# Reading a nanobody interface, one side chain at a time

A histidine sits on a helix among aromatic and aliphatic side chains, offering both a ring to rest against and nitrogens for hydrogen bonds. It belongs to our target, a PAS domain S-box protein from Sulfurimonas. Every structure and outcome here is a computed prediction, plausible but untested by experiment.

Target sequence: MEHDNHFEFSANSSKDGIWSYDILKQEFNLSKEWKKRLGFAQDEKLGYFDYLGLIPDENRFDHHNAMHDVLENHSGELEYVHFTIQYPLITKSGEELEIEDIGNIFFNDDKKPVKIAGFHRDITNR

Starting nanobody: DVQLVESGGGLVQPGGSLRLSCAASGDIRRINETGWYRQAPGKQRELVATINYKGRTNYADSVKGRFTISRDNAKNTVYLQMNSLRPEDTAVYYCNAKVLIGPGLSEDYWGQGTLVTVSS

Co-folded model of the target and the binder:
Amino acid sequence: MEHDNHFEFSANSSKDGIWSYDILKQEFNLSKEWKKRLGFAQDEKLGYFDYLGLIPDENRFDHHNAMHDVLENHSGELEYVHFTIQYPLITKSGEELEIEDIGNIFFNDDKKPVKIAGFHRDITNR
Amino acid sequence: DVQLVESGGGLVQPGGSLRLSCAASGDIRRINETGWYRQAPGKQRELVATINYKGRTNYADSVKGRFTISRDNAKNTVYLQMNSLRPEDTAVYYCNAKVLIGPGLSEDYWGQGTLVTVSS
Repeated sequence: MEHDNHFEFSANSSKDGIWSYDILKQEFNLSKEWKKRLGFAQDEKLGYFDYLGLIPDENRFDHHNAMHDVLENHSGELEYVHFTIQYPLITKSGEELEIEDIGNIFFNDDKKPVKIAGFHRDITNR
Repeated sequence: DVQLVESGGGLVQPGGSLRLSCAASGDIRRINETGWYRQAPGKQRELVATINYKGRTNYADSVKGRFTISRDNAKNTVYLQMNSLRPEDTAVYYCNAKVLIGPGLSEDYWGQGTLVTVSS
């Protein structure tokens, strides 16, 4: 829970969208306020691919491939690795956003990734 | 799920040509990369060619200049044009797709294979 406290502490006072992905359970979690901003119902079960559906086709796999490269280049000595990725996103209502996605990928004792946690920051007006 | 169906294999003489097709269906928007692999009797399956979602291609050295991979997005079909075929190209050719299953995570999906025989 120590790693969750870092993101929880960092994101609780901002408009950022806290997200996580449990790799073993294949569970995607997105904060309720951010889910509403993107156009999903608050009680809607949201999968990772529902989120990816908001990223334009030409950029969808750039996001994925950047995450993959982080995973492939992990030395195996660290308990986590940091990532920062930027991509466009179109909300369900058609609003165009630029997202900065910042977080960590966490590894278990066998050096396998088990969790991803981070936040989405709207940087459209920067 | 993603489903891949290969076609176009057959018997051809050395120096001849064949075009293989790989038709994809199902959840195809999750496909990051499609490729062709081949396996000759008694050998390991080896990469032949790939094409990613942006159209970037990659080829094994043994087929460069002879084989061309291409994609028709309207038909959700990837092709392998094989020219100047040699007996050593004889193999079962498999279509592969790398399909997203999570952030930075992919899974391989395979077709059933199509036999190419290059013999006089």

Numbering is sequential along each chain, with no antibody scheme, and that histidine is target H64. Mutations are always in the binder, and each candidate is built from and compared with the reference, the best design so far.

## Candidate 1

Problem: In CDR3, the I101 backbone hydrogen-bonds to target Y21, while P103 rests against target Y21, Y48 and I116. Are I to F at position 101 and P to A at position 103 likely to make the binder stickier?

Solution: No, likely less sticky. No reliable bound arrangement emerges, so contacts cannot explain the loss.

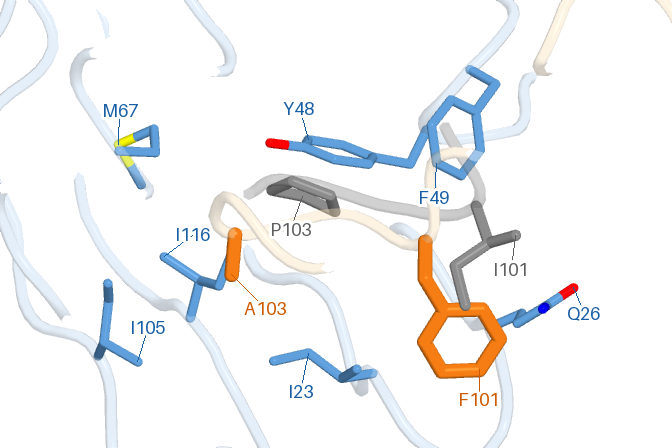
I to F at position 101 and P to A at position 103, with old side chains gray, new ones orange, and target residues including Y48 and I116 blue. The close-ups each come from a single predicted structure, whose polar contacts are dashed; a bond that most other predictions lack is treated as absent in the text.

## Candidate 2

Problem: R30 in CDR1 leans on target F49, and S106 in CDR3 grazes target H64. Before we order R to A at position 30 with S to F at position 106, should we expect harm?

Solution: Yes, predicted binding suffers. A30 still meets target F49 and F106 reaches target H68, but hydrogen bonds to target N65 and H64 disappear, and binder L100 leaves F49. The loops may have shifted.

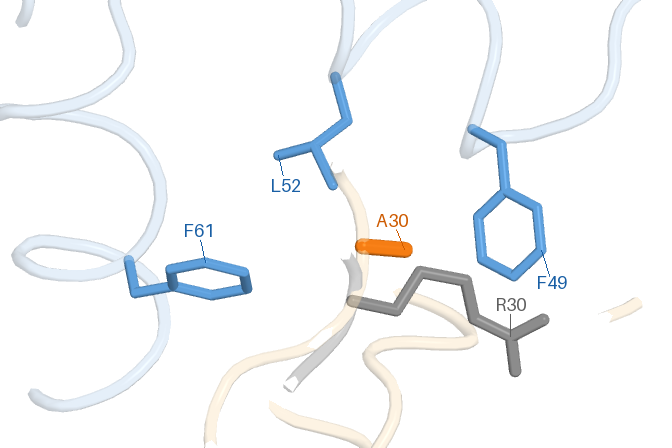
R to A at position 30, near target F49, L52 and F61.

## Candidate 3

Problem: R30 touches target F49, and the CDR3 backbone at G102 and G104 hydrogen-bonds to target H64. Do R to P at position 30, G to N at position 102 and G to D at position 104 give a stronger binder?

Solution: No, a weaker one is predicted, with no trustworthy placement. Perhaps the loops lose backbone freedom they need.

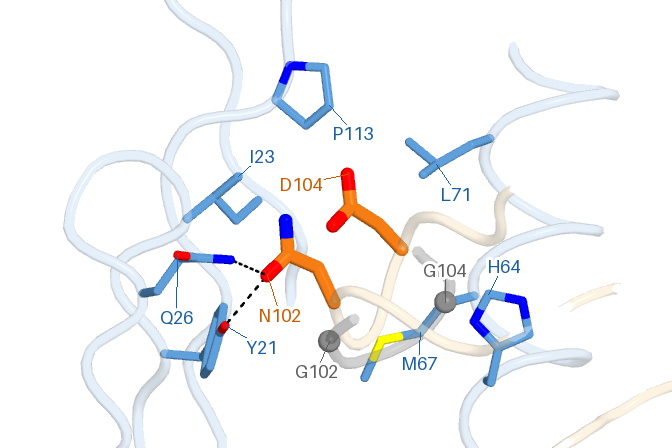
G to N at position 102 and G to D at position 104, near target Y21 and H64.

## Candidate 4

Problem: Y53 in CDR2 lies against target F61 and hydrogen-bonds to target D62; P103 meets target Y21, Y48 and I116. What is the likely effect of Y to T at position 53 with P to W at position 103?

Solution: Likely a loss in binding. The structure is uncertain, but threonine may be too short or tryptophan too bulky.

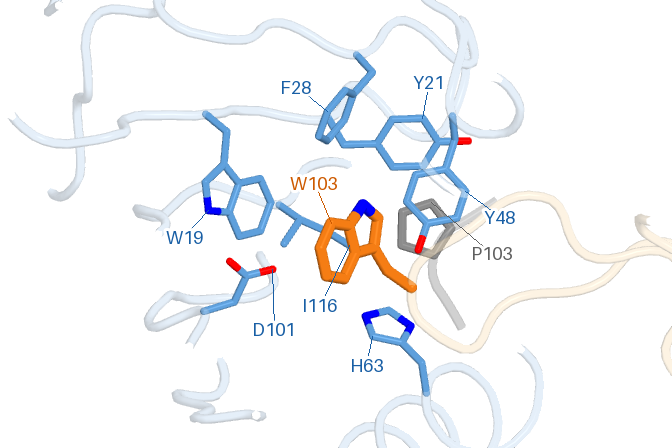
P to W at position 103, near target W19, Y21 and Y48.

## Candidate 5

Problem: I31 in CDR1 brushes target F61, and the G102 backbone bonds to target H64. Do I to V at position 31 and G to A at position 102 make a stronger binder or a weaker one?

Solution: Neither; predicted binding is equivalent, and the reference stays. V31 remains peripheral, A102 rests on target Y21, and binder L105 gains target L71 and P113. A methyl group apparently fits at 102.

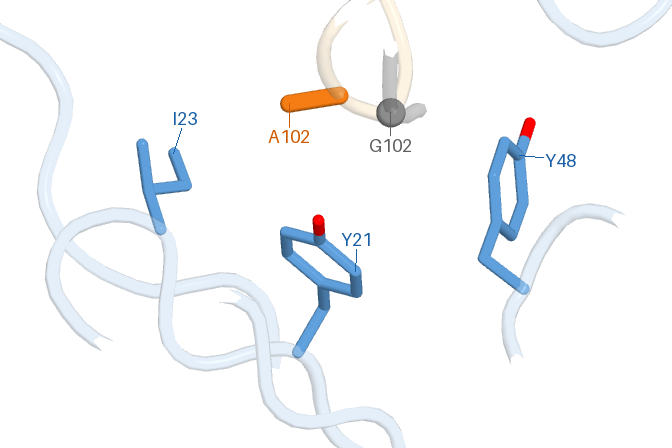
G to A at position 102, near target Y21, I23 and Y48.

## Candidate 6

Problem: Y53 holds target F61 and D62, and G102 bonds to target H64. Are Y to L at position 53 and G to P at position 102 likely to make the binder stickier?

Solution: No, likely less sticky, and the binder finds no convincing position. Leucine lacks tyrosine's hydroxyl and proline lacks a backbone NH, so either could cost hydrogen bonding.

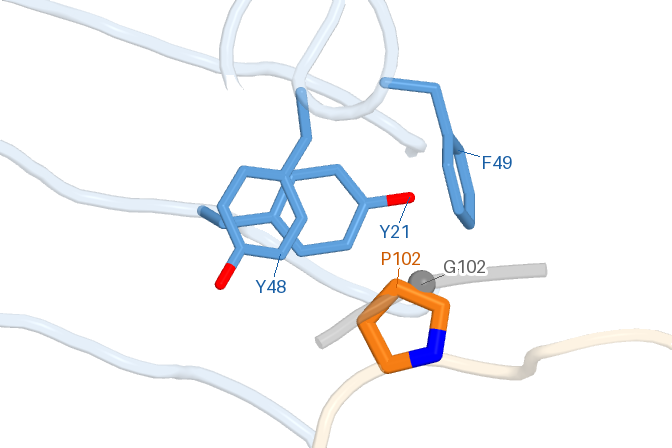
G to P at position 102, near target Y21, Y48 and F49.

## Candidate 7

Problem: In CDR3, L100 nestles among target F49, F61 and H64, and P103 against target Y21, Y48 and I116. Before ordering L to H at position 100 with P to Y at position 103, do we expect them to hurt?

Solution: Yes, computed binding suffers. Without a dependable structure, we can only suspect that polar aromatic rings fit these greasy spots poorly.

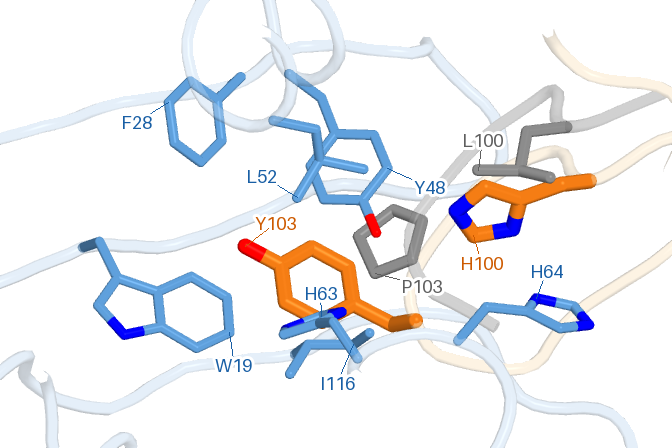
L to H at position 100 and P to Y at position 103, near target W19, Y48 and H64.

## Candidate 8

Problem: L100 contacts target F49, F61 and H64, and the I101 backbone bonds to target Y21. Does L to V at position 100 with I to S at position 101 beat the reference?

Solution: Yes, it is predicted to bind more strongly and becomes the reference. V100 keeps target F61 and H64, while S101 only skims target Y21. Binder R29 no longer sits close to target R60, so reduced repulsion between positive charges may contribute. Neither mutation can claim the gain alone.

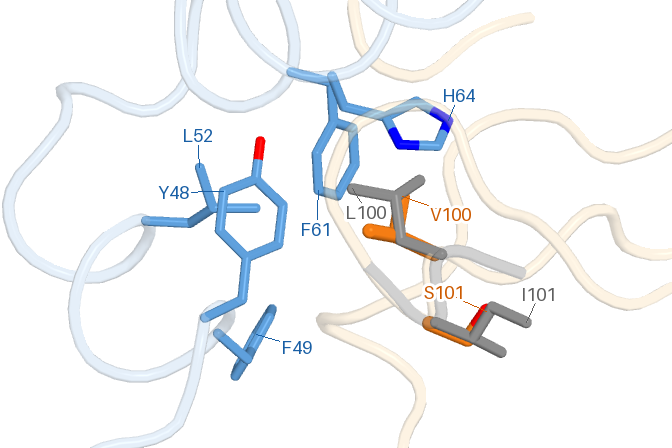
L to V at position 100 and I to S at position 101, near target F49, F61 and H64.

## Candidate 9

Problem: N32 in CDR1 touches target F61 and hydrogen-bonds to target N65; Y53 engages target R60, F61 and D62; V100 meets target F61 and H64. What should follow from N to L at position 32, Y to L at position 53 and V to Y at position 100?

Solution: Likely a loss in binding. L32 reaches target H64 and Y100 spreads across target Y48, F49, L52 and H64, but L53 has no lasting partner. Hydrogen bonds to target D62, N65 and H64 vanish, which the added packing apparently cannot repay.

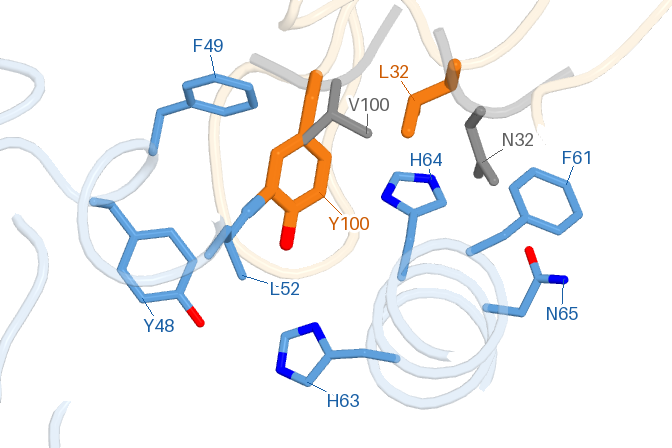
N to L at position 32 and V to Y at position 100, near target F49, H64 and N65.

## Candidate 10

Problem: Y53 engages target R60, F61 and D62, while G102 and S106 hydrogen-bond to target H64. With Y to N at position 53, G to W at position 102 and S to N at position 106, is the binder stronger or weaker?

Solution: Far weaker, by prediction. W102 lies against target Y21, I23, L71 and I116, and the bonds to H64 survive. N53 keeps only target F61, so losing the D62 bond may matter, though the contacts hardly explain so large a drop.

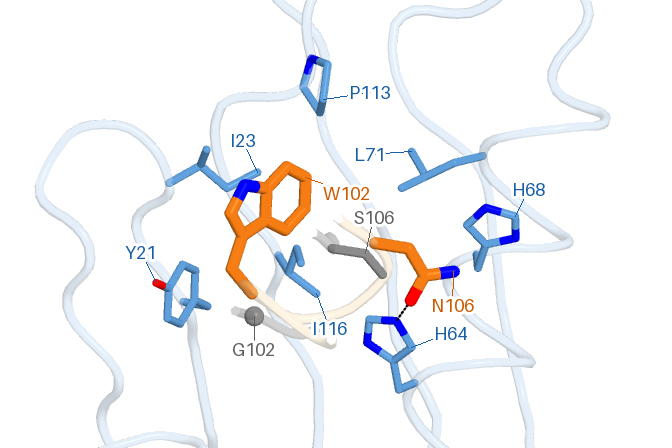
G to W at position 102 and S to N at position 106, near target Y21, H64 and L71.

## Candidate 11

Problem: R30 rests on target F49, and S106 bonds to target H64. Are R to K at position 30 and S to D at position 106 likely to add stickiness?

Solution: No, binding is likely unchanged, and the reference stays. K30 still lies along F49 and D106 still bonds to H64, so each seems to do its predecessor's job.

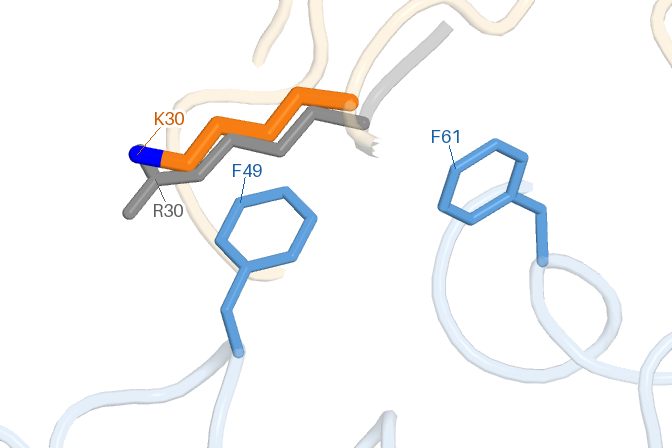
R to K at position 30, near target F49 and F61.

## Candidate 12

Problem: R29 in CDR1 grazes target F49 and F61; Y53 engages target R60, F61 and D62; V100 meets target F61 and H64. Before we order R to F at position 29, Y to W at position 53 and V to Y at position 100, is harm expected?

Solution: Yes, modelled binding suffers. F29 contacts target F49 and R60, W53 target E58 and F61, and Y100 target F49, L52 and H64. Yet the hydrogen bond from position 53 to target D62 goes, and P103 leaves target M67. Larger rings may add surface while spoiling the fit.

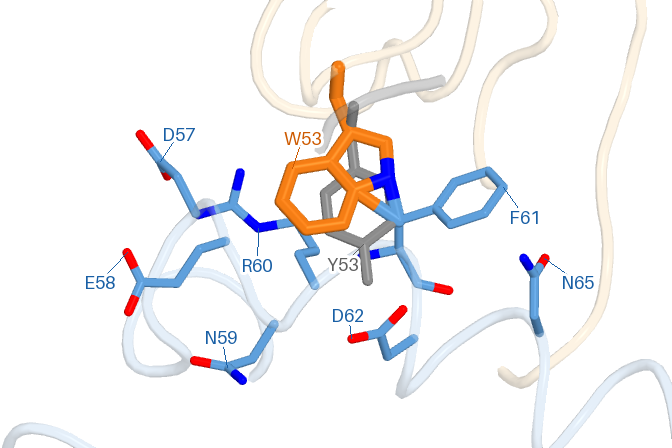
Y to W at position 53, near target E58, F61 and D62.

## Candidate 13

Problem: R29 lightly touches target F49 and F61, and V100 sits against target F61 and H64. Does R to K at position 29 with V to P at position 100 give a stronger binder?

Solution: Yes, stronger in prediction, and both mutations enter the reference. K29 stays peripheral, while P100 meets target Y48, F49, F61 and H64. Binder V99, P103 and L105 gain target F49, H63 and L71, respectively. Proline may seat the loop better, although its effect is not isolated.

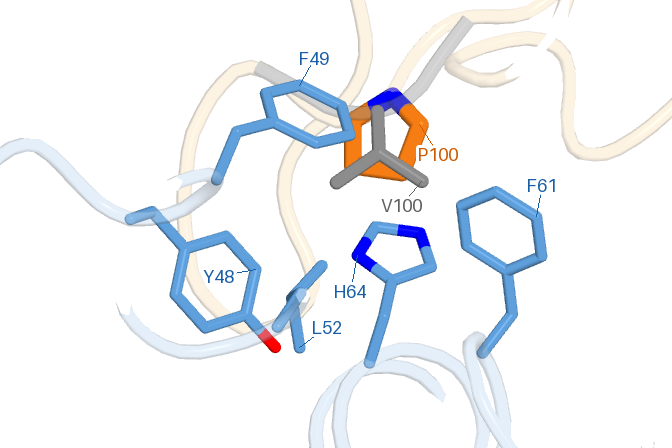
V to P at position 100, near target Y48, F49, F61 and H64.

## Candidate 14

Problem: R30 touches target F49, P100 sits among target Y48, F49, F61 and H64, and S106 bonds to H64. What is the likely effect of R to K at position 30, P to M at position 100 and S to D at position 106?

Solution: Likely a gain in binding, and all three are carried forward. K30 and D106 keep the old contacts, and M100 meets target F49, L52, F61 and H64, though binder V99 and P103 lose some packing. The other two mutations are neutral together in candidate 11, on an earlier reference, which points to methionine. Its flexible chain may mould to this hydrophobic patch.

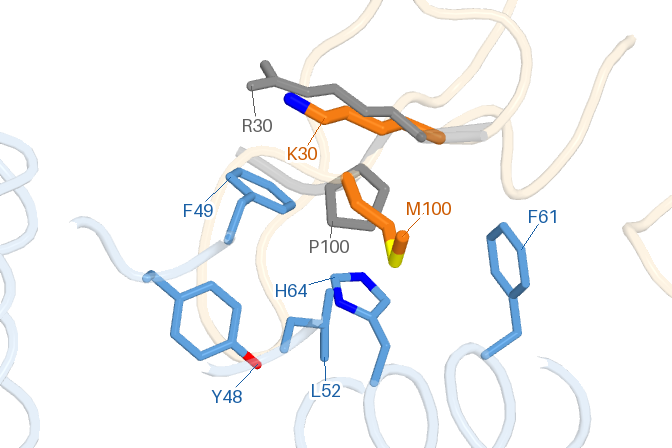
P to M at position 100 and R to K at position 30, near target F49, L52 and F61.

## Candidate 15

Problem: Y53 holds target F61 and D62, while G104 skims target H64, M67, H68 and L71. Do Y to D at position 53 and G to L at position 104 make a stronger binder or a weaker one?

Solution: A far weaker one is predicted. L104 contacts a broad patch including target M67, H68 and L71, but binder P103 loses target W19 and binder L105 loses L71. D53 keeps target F61 without bonding to target D62, which it may repel, and binder K29 approaches the like-charged target R60.

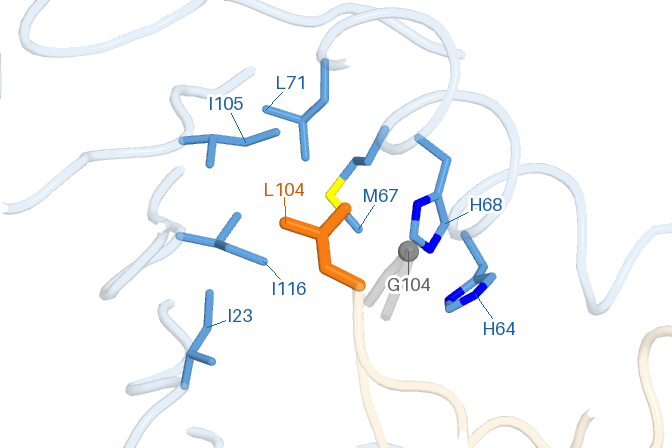
G to L at position 104, near target M67, H68 and L71.

## Candidate 16

Problem: G102 bonds through its backbone to target H64, and G104 brushes target H64, M67, H68 and L71. Are G to W at position 102 and G to Q at position 104 likely to make the binder stickier?

Solution: No, likely far less sticky. No credible complex emerges, perhaps because this turn needs small residues.

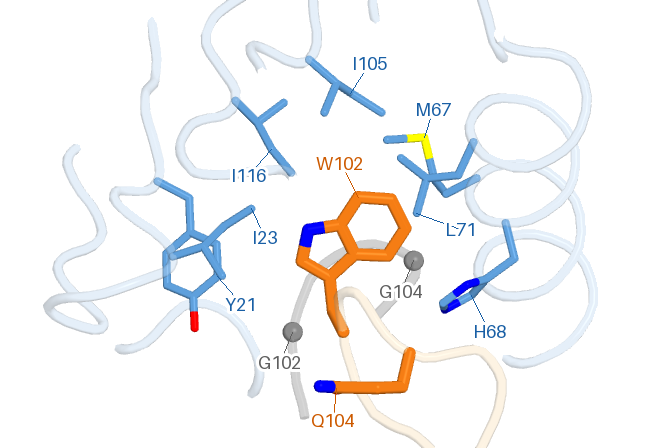
G to W at position 102 and G to Q at position 104, near target Y21, M67 and L71.

## What this target wants

The best design is candidate 14, predicted to bind far better than the start and with a confidently modelled interface. It carries K29, K30, M100, S101 and D106.

Final sequence: DVQLVESGGGLVQPGGSLRLSCAASGDIKKINETGWYRQAPGKQRELVATINYKGRTNYADSVKGRFTISRDNAKNTVYLQMNSLRPEDTAVYYCNAKVMSGPGLDEDYWGQGTLVTVSS

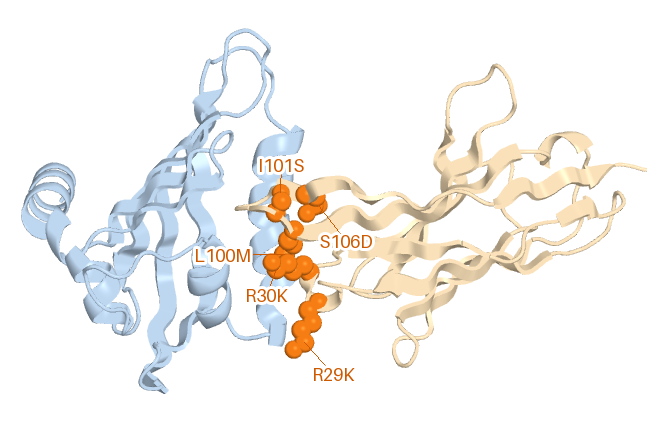
The final complex, with the target pale blue, the binder pale orange, and side chains that differ from the start as orange spheres.

The predictions favor a nonaromatic hydrophobic side chain at binder position 100, with methionine the best supported, against target F49, L52, F61 and H64. They also favor a compact CDR3 turn: glycine or alanine at 102, proline at 103 against target W19, Y21, Y48 and I116, and glycine at 104. Beside it, binder L105 covers target I23 and L71.

Around that core, the favored designs keep their polar partners. Binder N32 bonds to target N65, Y53 lies on target F61 while bonding to target D62, and K54 forms a salt bridge with D62. Position 30 accepts arginine or lysine, and position 106 a small hydrogen-bonding residue such as serine or aspartate.

The predictions discourage replacing Y53, putting aromatic rings at 100 or 103, and crowding 102 or 104, although those mutations always come with others. Extra packing is not expected to help when hydrogen bonds are lost along the way.